Interviewer: An arginine stands on an exposed strand of the bacterial iron transport protein FeoA, beside a patch of hydrophobic side chains. That is the target site for a 90-residue minibinder.

The target sequence is: MNLLTAPINTPLKIIKVKMEGIQERQLSNMGFVTESEIMIISESSGNLIVNVKDCRVAIGKEIAQKIVVRTK

The starting binder is: GPILEKIVVSDLGNGYFLLSFYAKDDLGRPMVKRLFFLLDNGIKVDEIEFSEDEIVKLVLEELPGSDEKEVRKMVKEAMDEIREAVKKSN

Predicted structure:
């Protein structure tokens, strides 16, 4: 499932990030990589605040749709 | 509990922003919490709604000594800075 459709406050694992280039590198540096744990802390109108690598990250809907996750 | 003192907005480029929440712990020691914003280039200024309420809620949960009215004021000012920066990019 993509991150936008994933349940809130649930431990998730990143399976794949569907981005290339600079955006992919910036996400990777923040811990958005395969097998990293991620949790959605809050959601409003498709915009998410997540916790990844003890970092709070606010991501928009289009970025969230490109992050494939599964429940742990 | 810890008390929020100020929020600093850093524009990291390419739609990326960092909010640094400077606070004091129960012993008066400085501490900082960070929130990164990863905005898509297609986000319109009037549709940036990282809910100020949700950010305020997170701040009060992590920095519970803080006054809600002051936190809300600081968060609003920080979000307005981000909205202005995005507006110039579009």

How do they meet?

Designer: The binder's third strand pairs with the backbone of target Arg56 and Ala58, while its first helix reaches target Ser42, Ile49 and Arg56. All structures and effects here come from a model's assessment of the predicted interface, not from measurement. Each variant edits the parent, meaning the best binder so far.

Interviewer: What happens with Phe36Met and Glu62Gln?

Designer: Phe36 rests against target Met30 and Val57, and Glu62 forms a salt bridge with target Arg56. The pair is predicted to bind worse. No reliable pose emerges, though losing the negative charge may contribute.

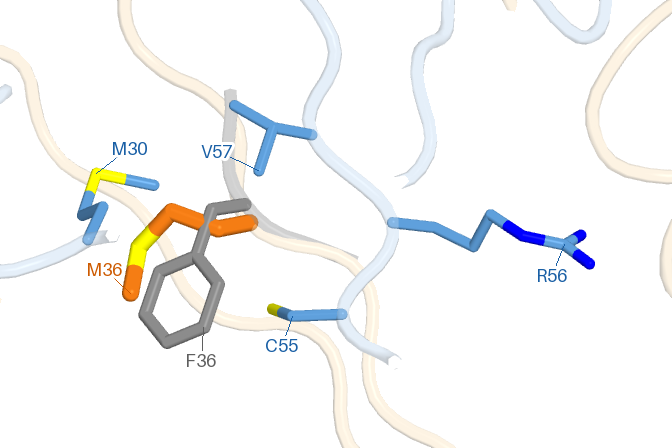
Phe36Met is shown with the old side chain gray, the new one orange, and target Met30, Cys55, Arg56 and Val57 blue. The close-ups each come from a single predicted structure, whose polar contacts are dashed; some don't hold up in repeat predictions, and the text doesn't count them.

Interviewer: And Arg34Tyr, Leu35Gln and Glu49Thr?

Designer: Leu35 lies against target Arg56 and Val57, while Arg34 grazes that arginine and Glu49 grazes target Ser45 and Asn47. The calculation disfavors this variant. Its placement is uncertain, but polar glutamine may replace leucine's packing poorly.

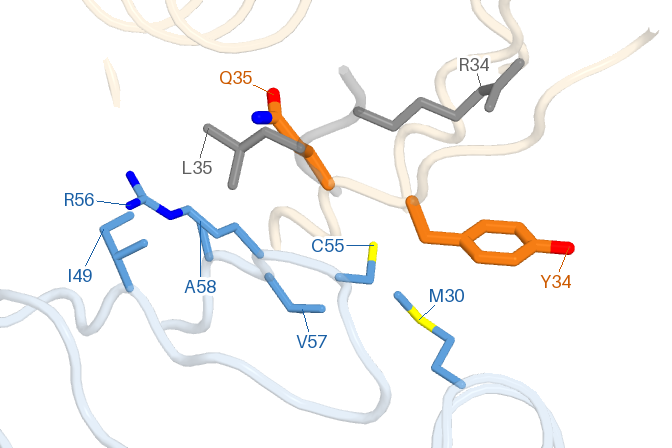
Leu35Gln and Arg34Tyr appear with target Cys55, Arg56 and Val57.

Interviewer: What about Arg34Met, Leu38Arg and Glu62Asn?

Designer: Leu38 contacts target Met30, Val57 and Ile59, and the other two reach target Arg56. These edits are expected to hurt. Without a dependable pose, I can only suspect the charge on a hydrophobic patch or the missing salt bridge.

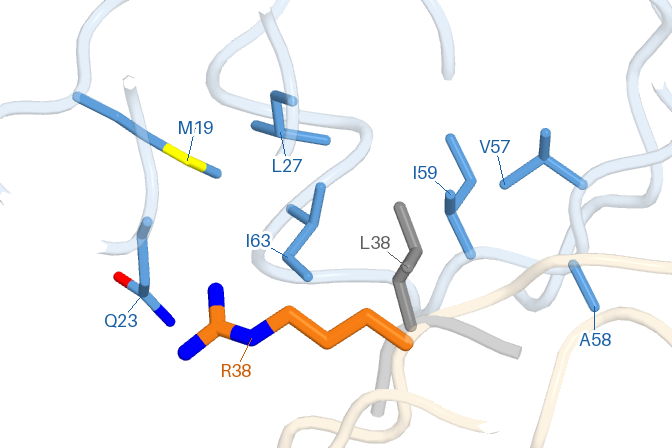
Leu38Arg is overlaid on the parent's pose, near target Leu27, Val57 and Ile59.

Interviewer: Arg34His alone?

Designer: Arg34 only brushes target Arg56, and predicted binding is about unchanged, so the parent stays. The pose is unresolved, but that contact probably matters little.

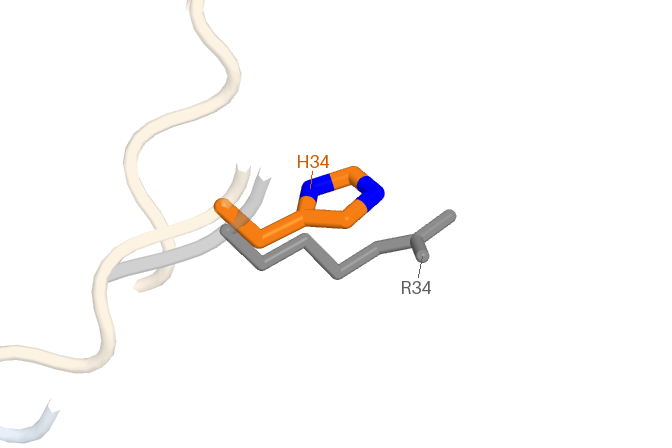
Arg34His is shown with no target residue close enough to draw.

Interviewer: How about Phe36Leu, Leu38Ala and Glu47Lys?

Designer: The two strand residues cover target Met30 and Val57, while loop residue Glu47 has no steady partner. The set is predicted to weaken binding. Smaller side chains may cover less hydrophobic surface, although the geometry is uncertain.

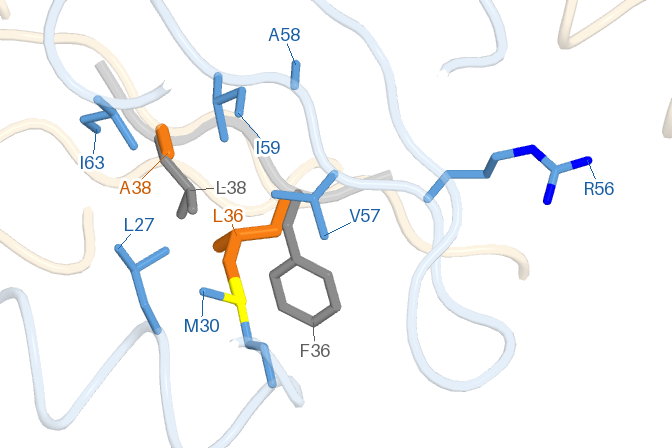
Leu38Ala and Phe36Leu appear with target Met30, Val57 and Ile59.

Interviewer: Leu35Pro, Leu38Val and Ile55Val?

Designer: Both leucines touch target Val57, and helix residue Ile55 just reaches target Ile49. This variant is disfavored by the calculation and has no trustworthy pose. Proline lacks a backbone amide hydrogen and could distort the pairing strand.

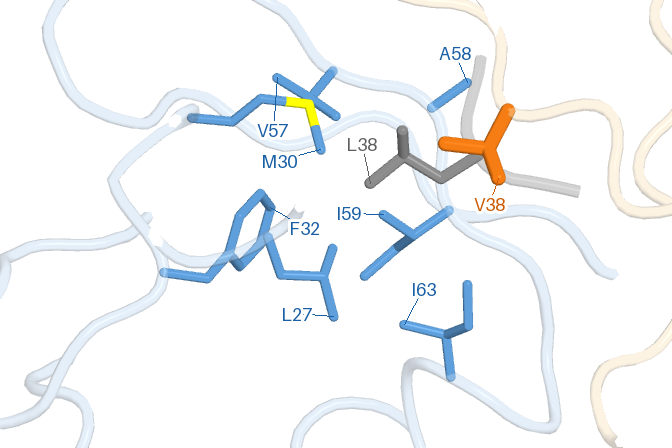
Leu38Val is drawn with target Leu27, Met30 and Ile59.

Interviewer: What do Phe36Glu, Leu38Ile and Glu54Asp do?

Designer: Phe36 and Leu38 share target Met30 and Val57, and Glu54, on the helix, leans on target Ser42. Together the edits are expected to hurt. The model cannot place this binder reliably, and no single edit can be blamed.

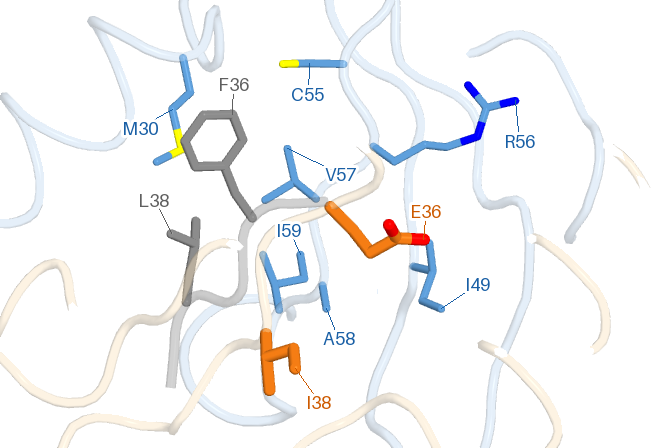
Leu38Ile and Phe36Glu are overlaid on the parent's pose, beside target Met30, Val57 and Ile59.

Interviewer: And Phe36Val with Phe37Met?

Designer: The first ring meets target Met30 and Val57, the second target Ala58. The calculation sees little difference, so neither edit is kept. Both replacements preserve those contacts, while binder Leu38 gains target Ile63 and binder Glu47 hydrogen-bonds to target Asn47. Apparently neither position requires a ring.

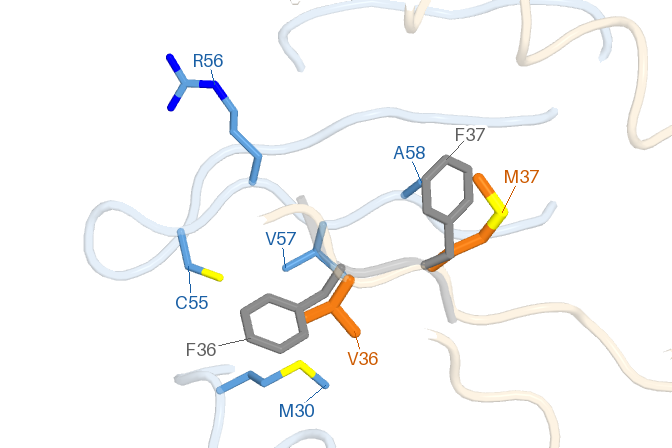
Phe36Val and Phe37Met appear with target Met30, Val57 and Ala58.

Interviewer: Glu49Ala?

Designer: This loop glutamate skims target Ser45 and Asn47. Trimming it is expected to make no real difference, and the parent stays. The pose is doubtful, but glutamate seems to add little here.

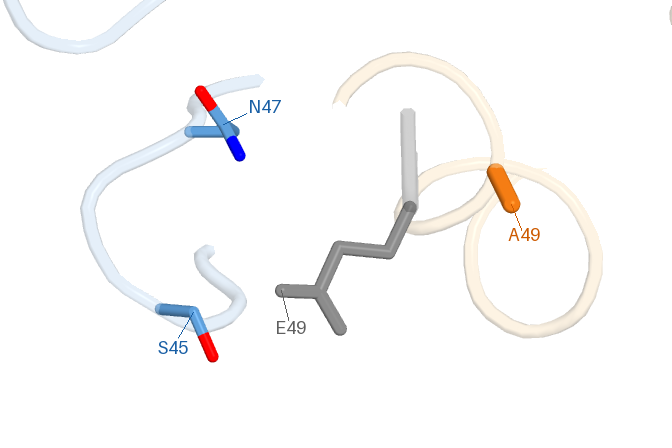
Glu49Ala is shown beside target Ser45 and Asn47.

Interviewer: What of Tyr16Val with Phe50Gly?

Designer: Tyr16, on the second strand, contacts target Gln26 and Met30, and loop residue Phe50 contacts target Asn47. Predicted binding stays level, so neither carries forward. Valine keeps both partners, glycine hardly reaches its own, and binder Leu35 gains target Ala58. Gains and losses may cancel.

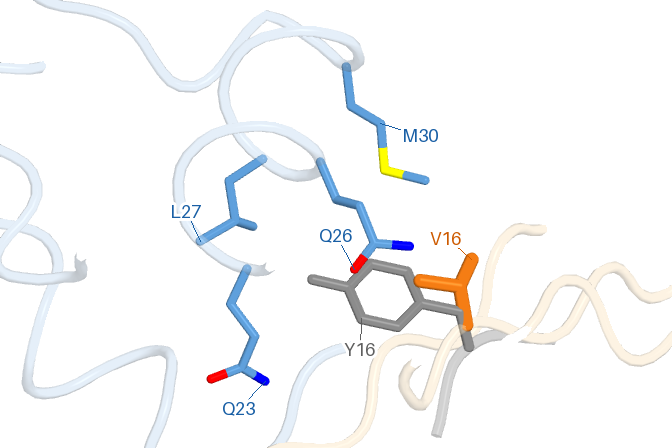
Tyr16Val is drawn with target Gln23, Gln26, Leu27 and Met30.

Interviewer: Phe37Gln by itself?

Designer: Phe37 covers target Ala58, and the edit is predicted to weaken binding. No clear pose results. Since methionine is tolerated alongside Phe36Val, the alanine's methyl group probably prefers a nonpolar neighbor.

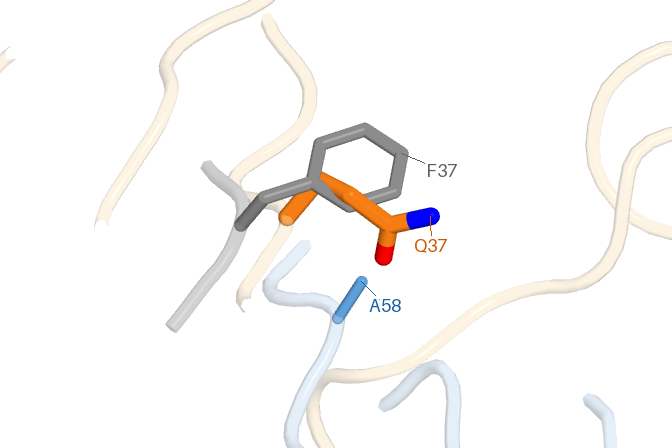
Phe37Gln is overlaid on the parent's pose, next to target Ala58.

Interviewer: How about Glu49Asp with Glu54Asp?

Designer: Glu49 skims target Ser45 and Asn47, and Glu54 rests on target Ser42. This variant is predicted to bind far better and becomes the parent. Asp49 hydrogen-bonds to target Asn47 and forms a salt bridge with target Lys61, while Asp54 makes only glancing contacts. The shorter acid at 49 may fit this polar edge better, though neither edit is isolated.

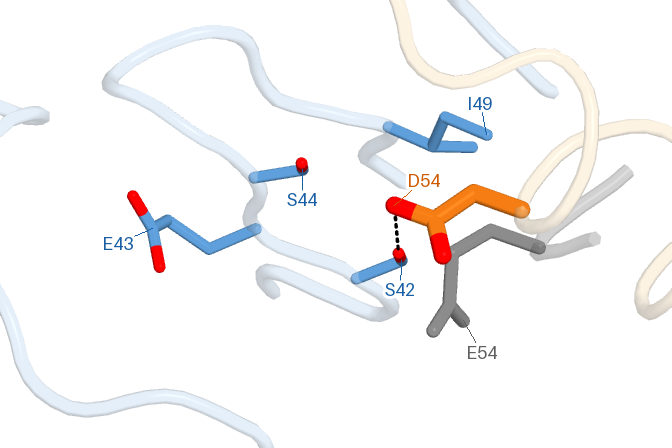
Glu54Asp appears with target Ser42, Glu43, Ser44 and Ile49.

Interviewer: Phe36Met, Leu38Val and Ile43Asn?

Designer: Phe36 and Leu38 lie against target Met30 and Val57, and loop residue Ile43 has no stable contact. The calculation strongly disfavors the set. Met36 keeps its partners, but Val38 shifts to target Ile59 and Ile63. Binder Asp40 loses a salt bridge to target Lys66, and binder Asp49 a hydrogen bond to target Asn47, suggesting a wider disturbance.

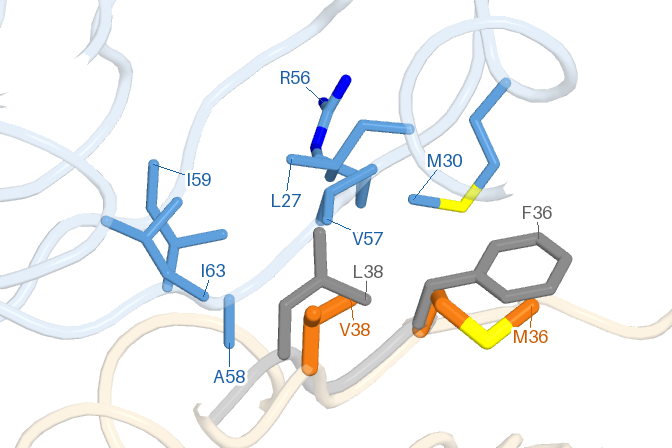
Leu38Val and Phe36Met appear with target Met30, Val57, Ile59 and Ile63.

Interviewer: What about Tyr16Leu?

Designer: In this parent, Tyr16 touches target Gln23, Gln26 and Leu27, hydrogen-bonding to the backbone of the first. The edit is expected to help and is kept. Leucine sits against target Gln26 and Met30, while binder Gly13 and Asn14 reach target Gln26 and Ile22, respectively. A smaller side chain may let that loop settle against the target helix.

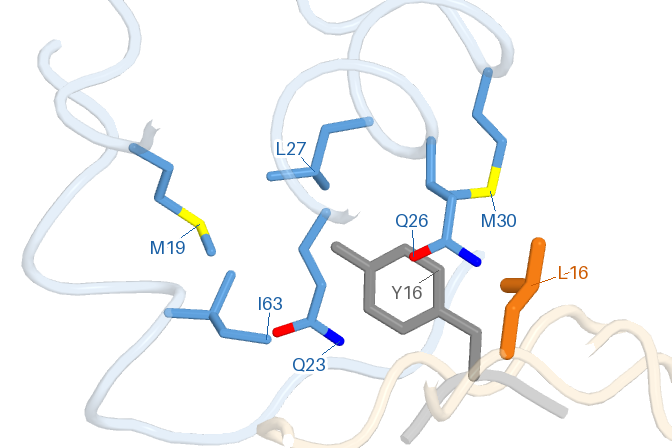
Tyr16Leu is shown with target Gln23, Gln26, Leu27 and Met30.

Interviewer: And Asn14Asp, Phe36Ile and Leu58Ile?

Designer: Asn14 contacts target Ile22 and Gln23, Phe36 covers target Met30, Cys55 and Val57, and helix residue Leu58 grazes target Ile41, Ile49 and Arg56. Binding is predicted to be far worse. Ile58 settles on target Ile49, but Ile36 loses target Val57, and binder Leu39 and Asn41 lose hydrogen bonds to target Gln23. Those losses may outweigh the gains.

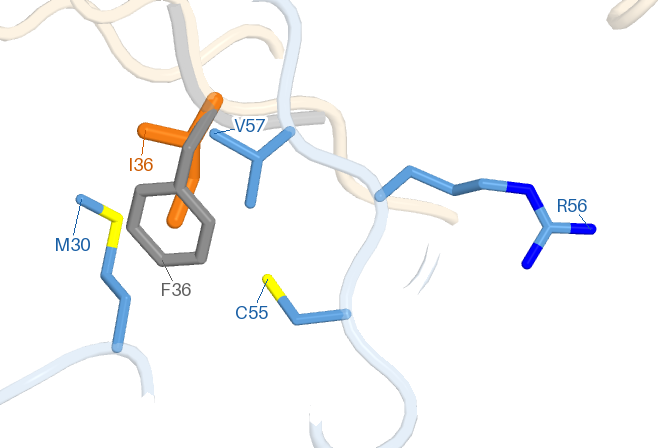
Phe36Ile is drawn with target Met30, Cys55, Arg56 and Val57.

Interviewer: Asn41Lys?

Designer: This loop asparagine rests on target Gln23 and makes a backbone hydrogen bond there. The calculation favors lysine, which joins the parent. It only brushes target Gln23 and Glu62, but binder Leu38 gains packing against target Gln26 and Met30 and backbone pairing with target Gly60. The benefit may be indirect, or reflect attraction to the target's glutamate.

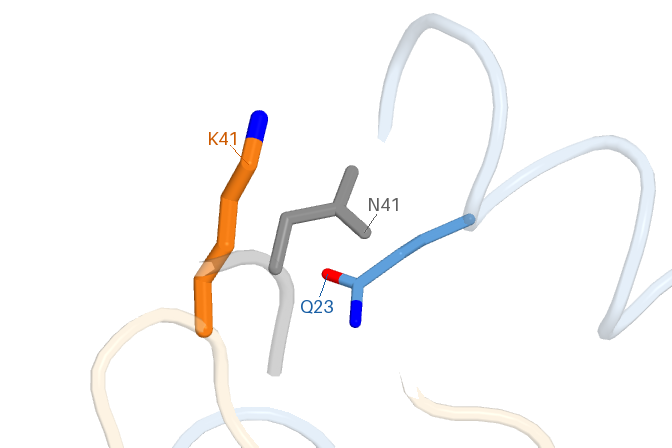
Asn41Lys appears beside target Gln23.

Interviewer: What happens with Phe36Tyr and Leu38Ile?

Designer: Phe36 meets target Met30 and Val57, and Leu38 meets target Gln26, Leu27, Met30 and Ile63. The pair is expected to hurt. Strand pairing survives and both replacements remain packed, so local contacts don't explain it. Elsewhere, binder Asp40 loses a hydrogen bond to target Lys61, and binder Leu58 loses its packing against target Arg56.

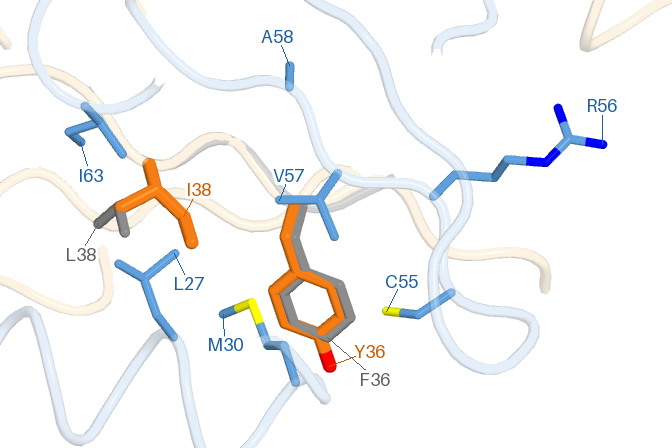
Leu38Ile and Phe36Tyr appear with target Leu27, Met30, Val57 and Ile63.

Interviewer: Phe36Arg, Leu58Ile and Glu62Asp?

Designer: Phe36 covers target Met30 and Val57, Leu58 touches target Ile41 and Arg56, and binder Glu62 pairs with that arginine. The combination is predicted to strengthen binding, and all three carry forward. Arg36 keeps the backbone pairing and still touches target Met30, plausibly through its aliphatic stem. Ile58 adds target Ile49, and Asp62 retains the salt bridge. The helix may fit more snugly, but the credit cannot be divided.

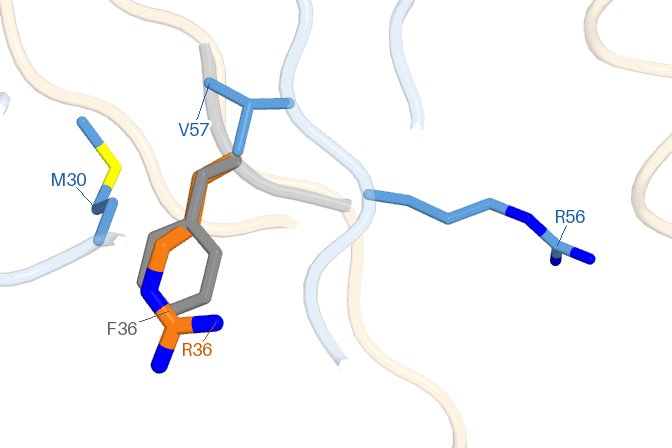
Phe36Arg is shown with target Met30, Arg56 and Val57.

Interviewer: And Leu16Ile?

Designer: Leu16 now rests on target Met30. Isoleucine is predicted to bind worse, so leucine stays. Although Ile16 adds target Gln26, binder Gly13 and Asn14 lose their hydrogen bonds to it, and Asn14 leaves target Ile22. Branching near the backbone may displace that loop.

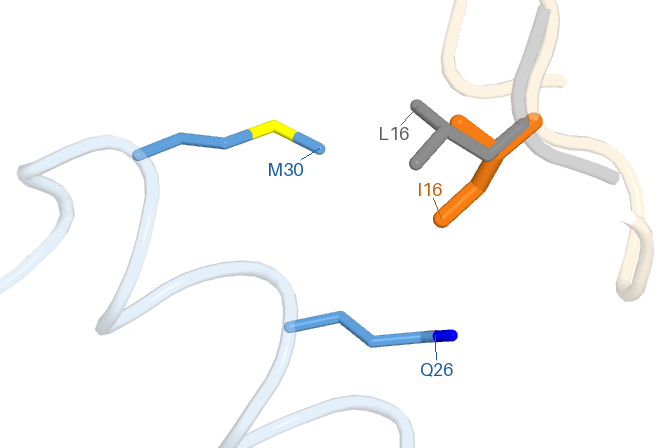
Leu16Ile is drawn with target Gln26 and Met30.

Interviewer: Which design comes out best overall?

Designer: The one carrying Tyr16Leu, Phe36Arg, Asn41Lys, Glu49Asp, Glu54Asp, Leu58Ile and Glu62Asp. It is predicted to bind far better than the start, with a confidently modelled interface.

Its sequence is: GPILEKIVVSDLGNGLFLLSFYAKDDLGRPMVKRLRFLLDKGIKVDEIDFSEDDIVKIVLEDLPGSDEKEVRKMVKEAMDEIREAVKKSN

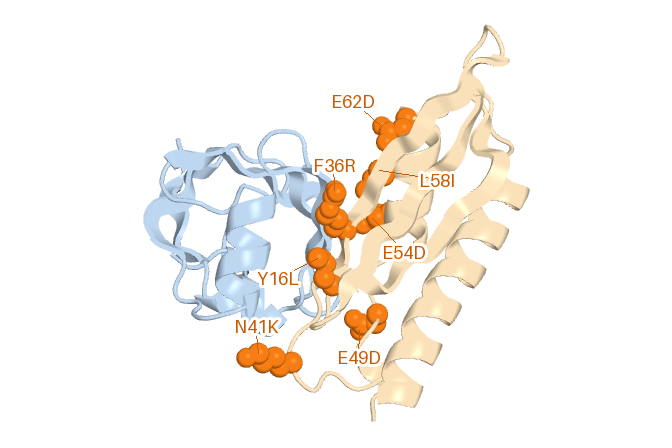
The final complex shows the target in pale blue and the binder in pale orange, with side chains that differ from the start as orange spheres.

Interviewer: So what does this target want from a binder?

Designer: The predictions favor a strand whose positions 36 and 38 pair with the backbone of target Arg56, Ala58 and Gly60. Along it they favor nonpolar side chains at 35 and 37, and leucine at 38 against target Leu27, Met30 and Ile63. Every variant replacing that leucine is disfavored, though each has other edits too. Position 36 touches target Met30 but need not be aromatic.

Around the strand, they favor leucine at 16, lysine at 41, and aspartates together at 49 and 54 facing target Ser42, Ser45 and Asn47. The helix is best served by an aliphatic residue at 58 over target Ile41 and Ile49, and an acid at 62 for target Arg56. They argue against glutamine at 37 and isoleucine at 16 and, less certainly, against proline in the pairing strand, charge at 38 or a neutral residue at 62.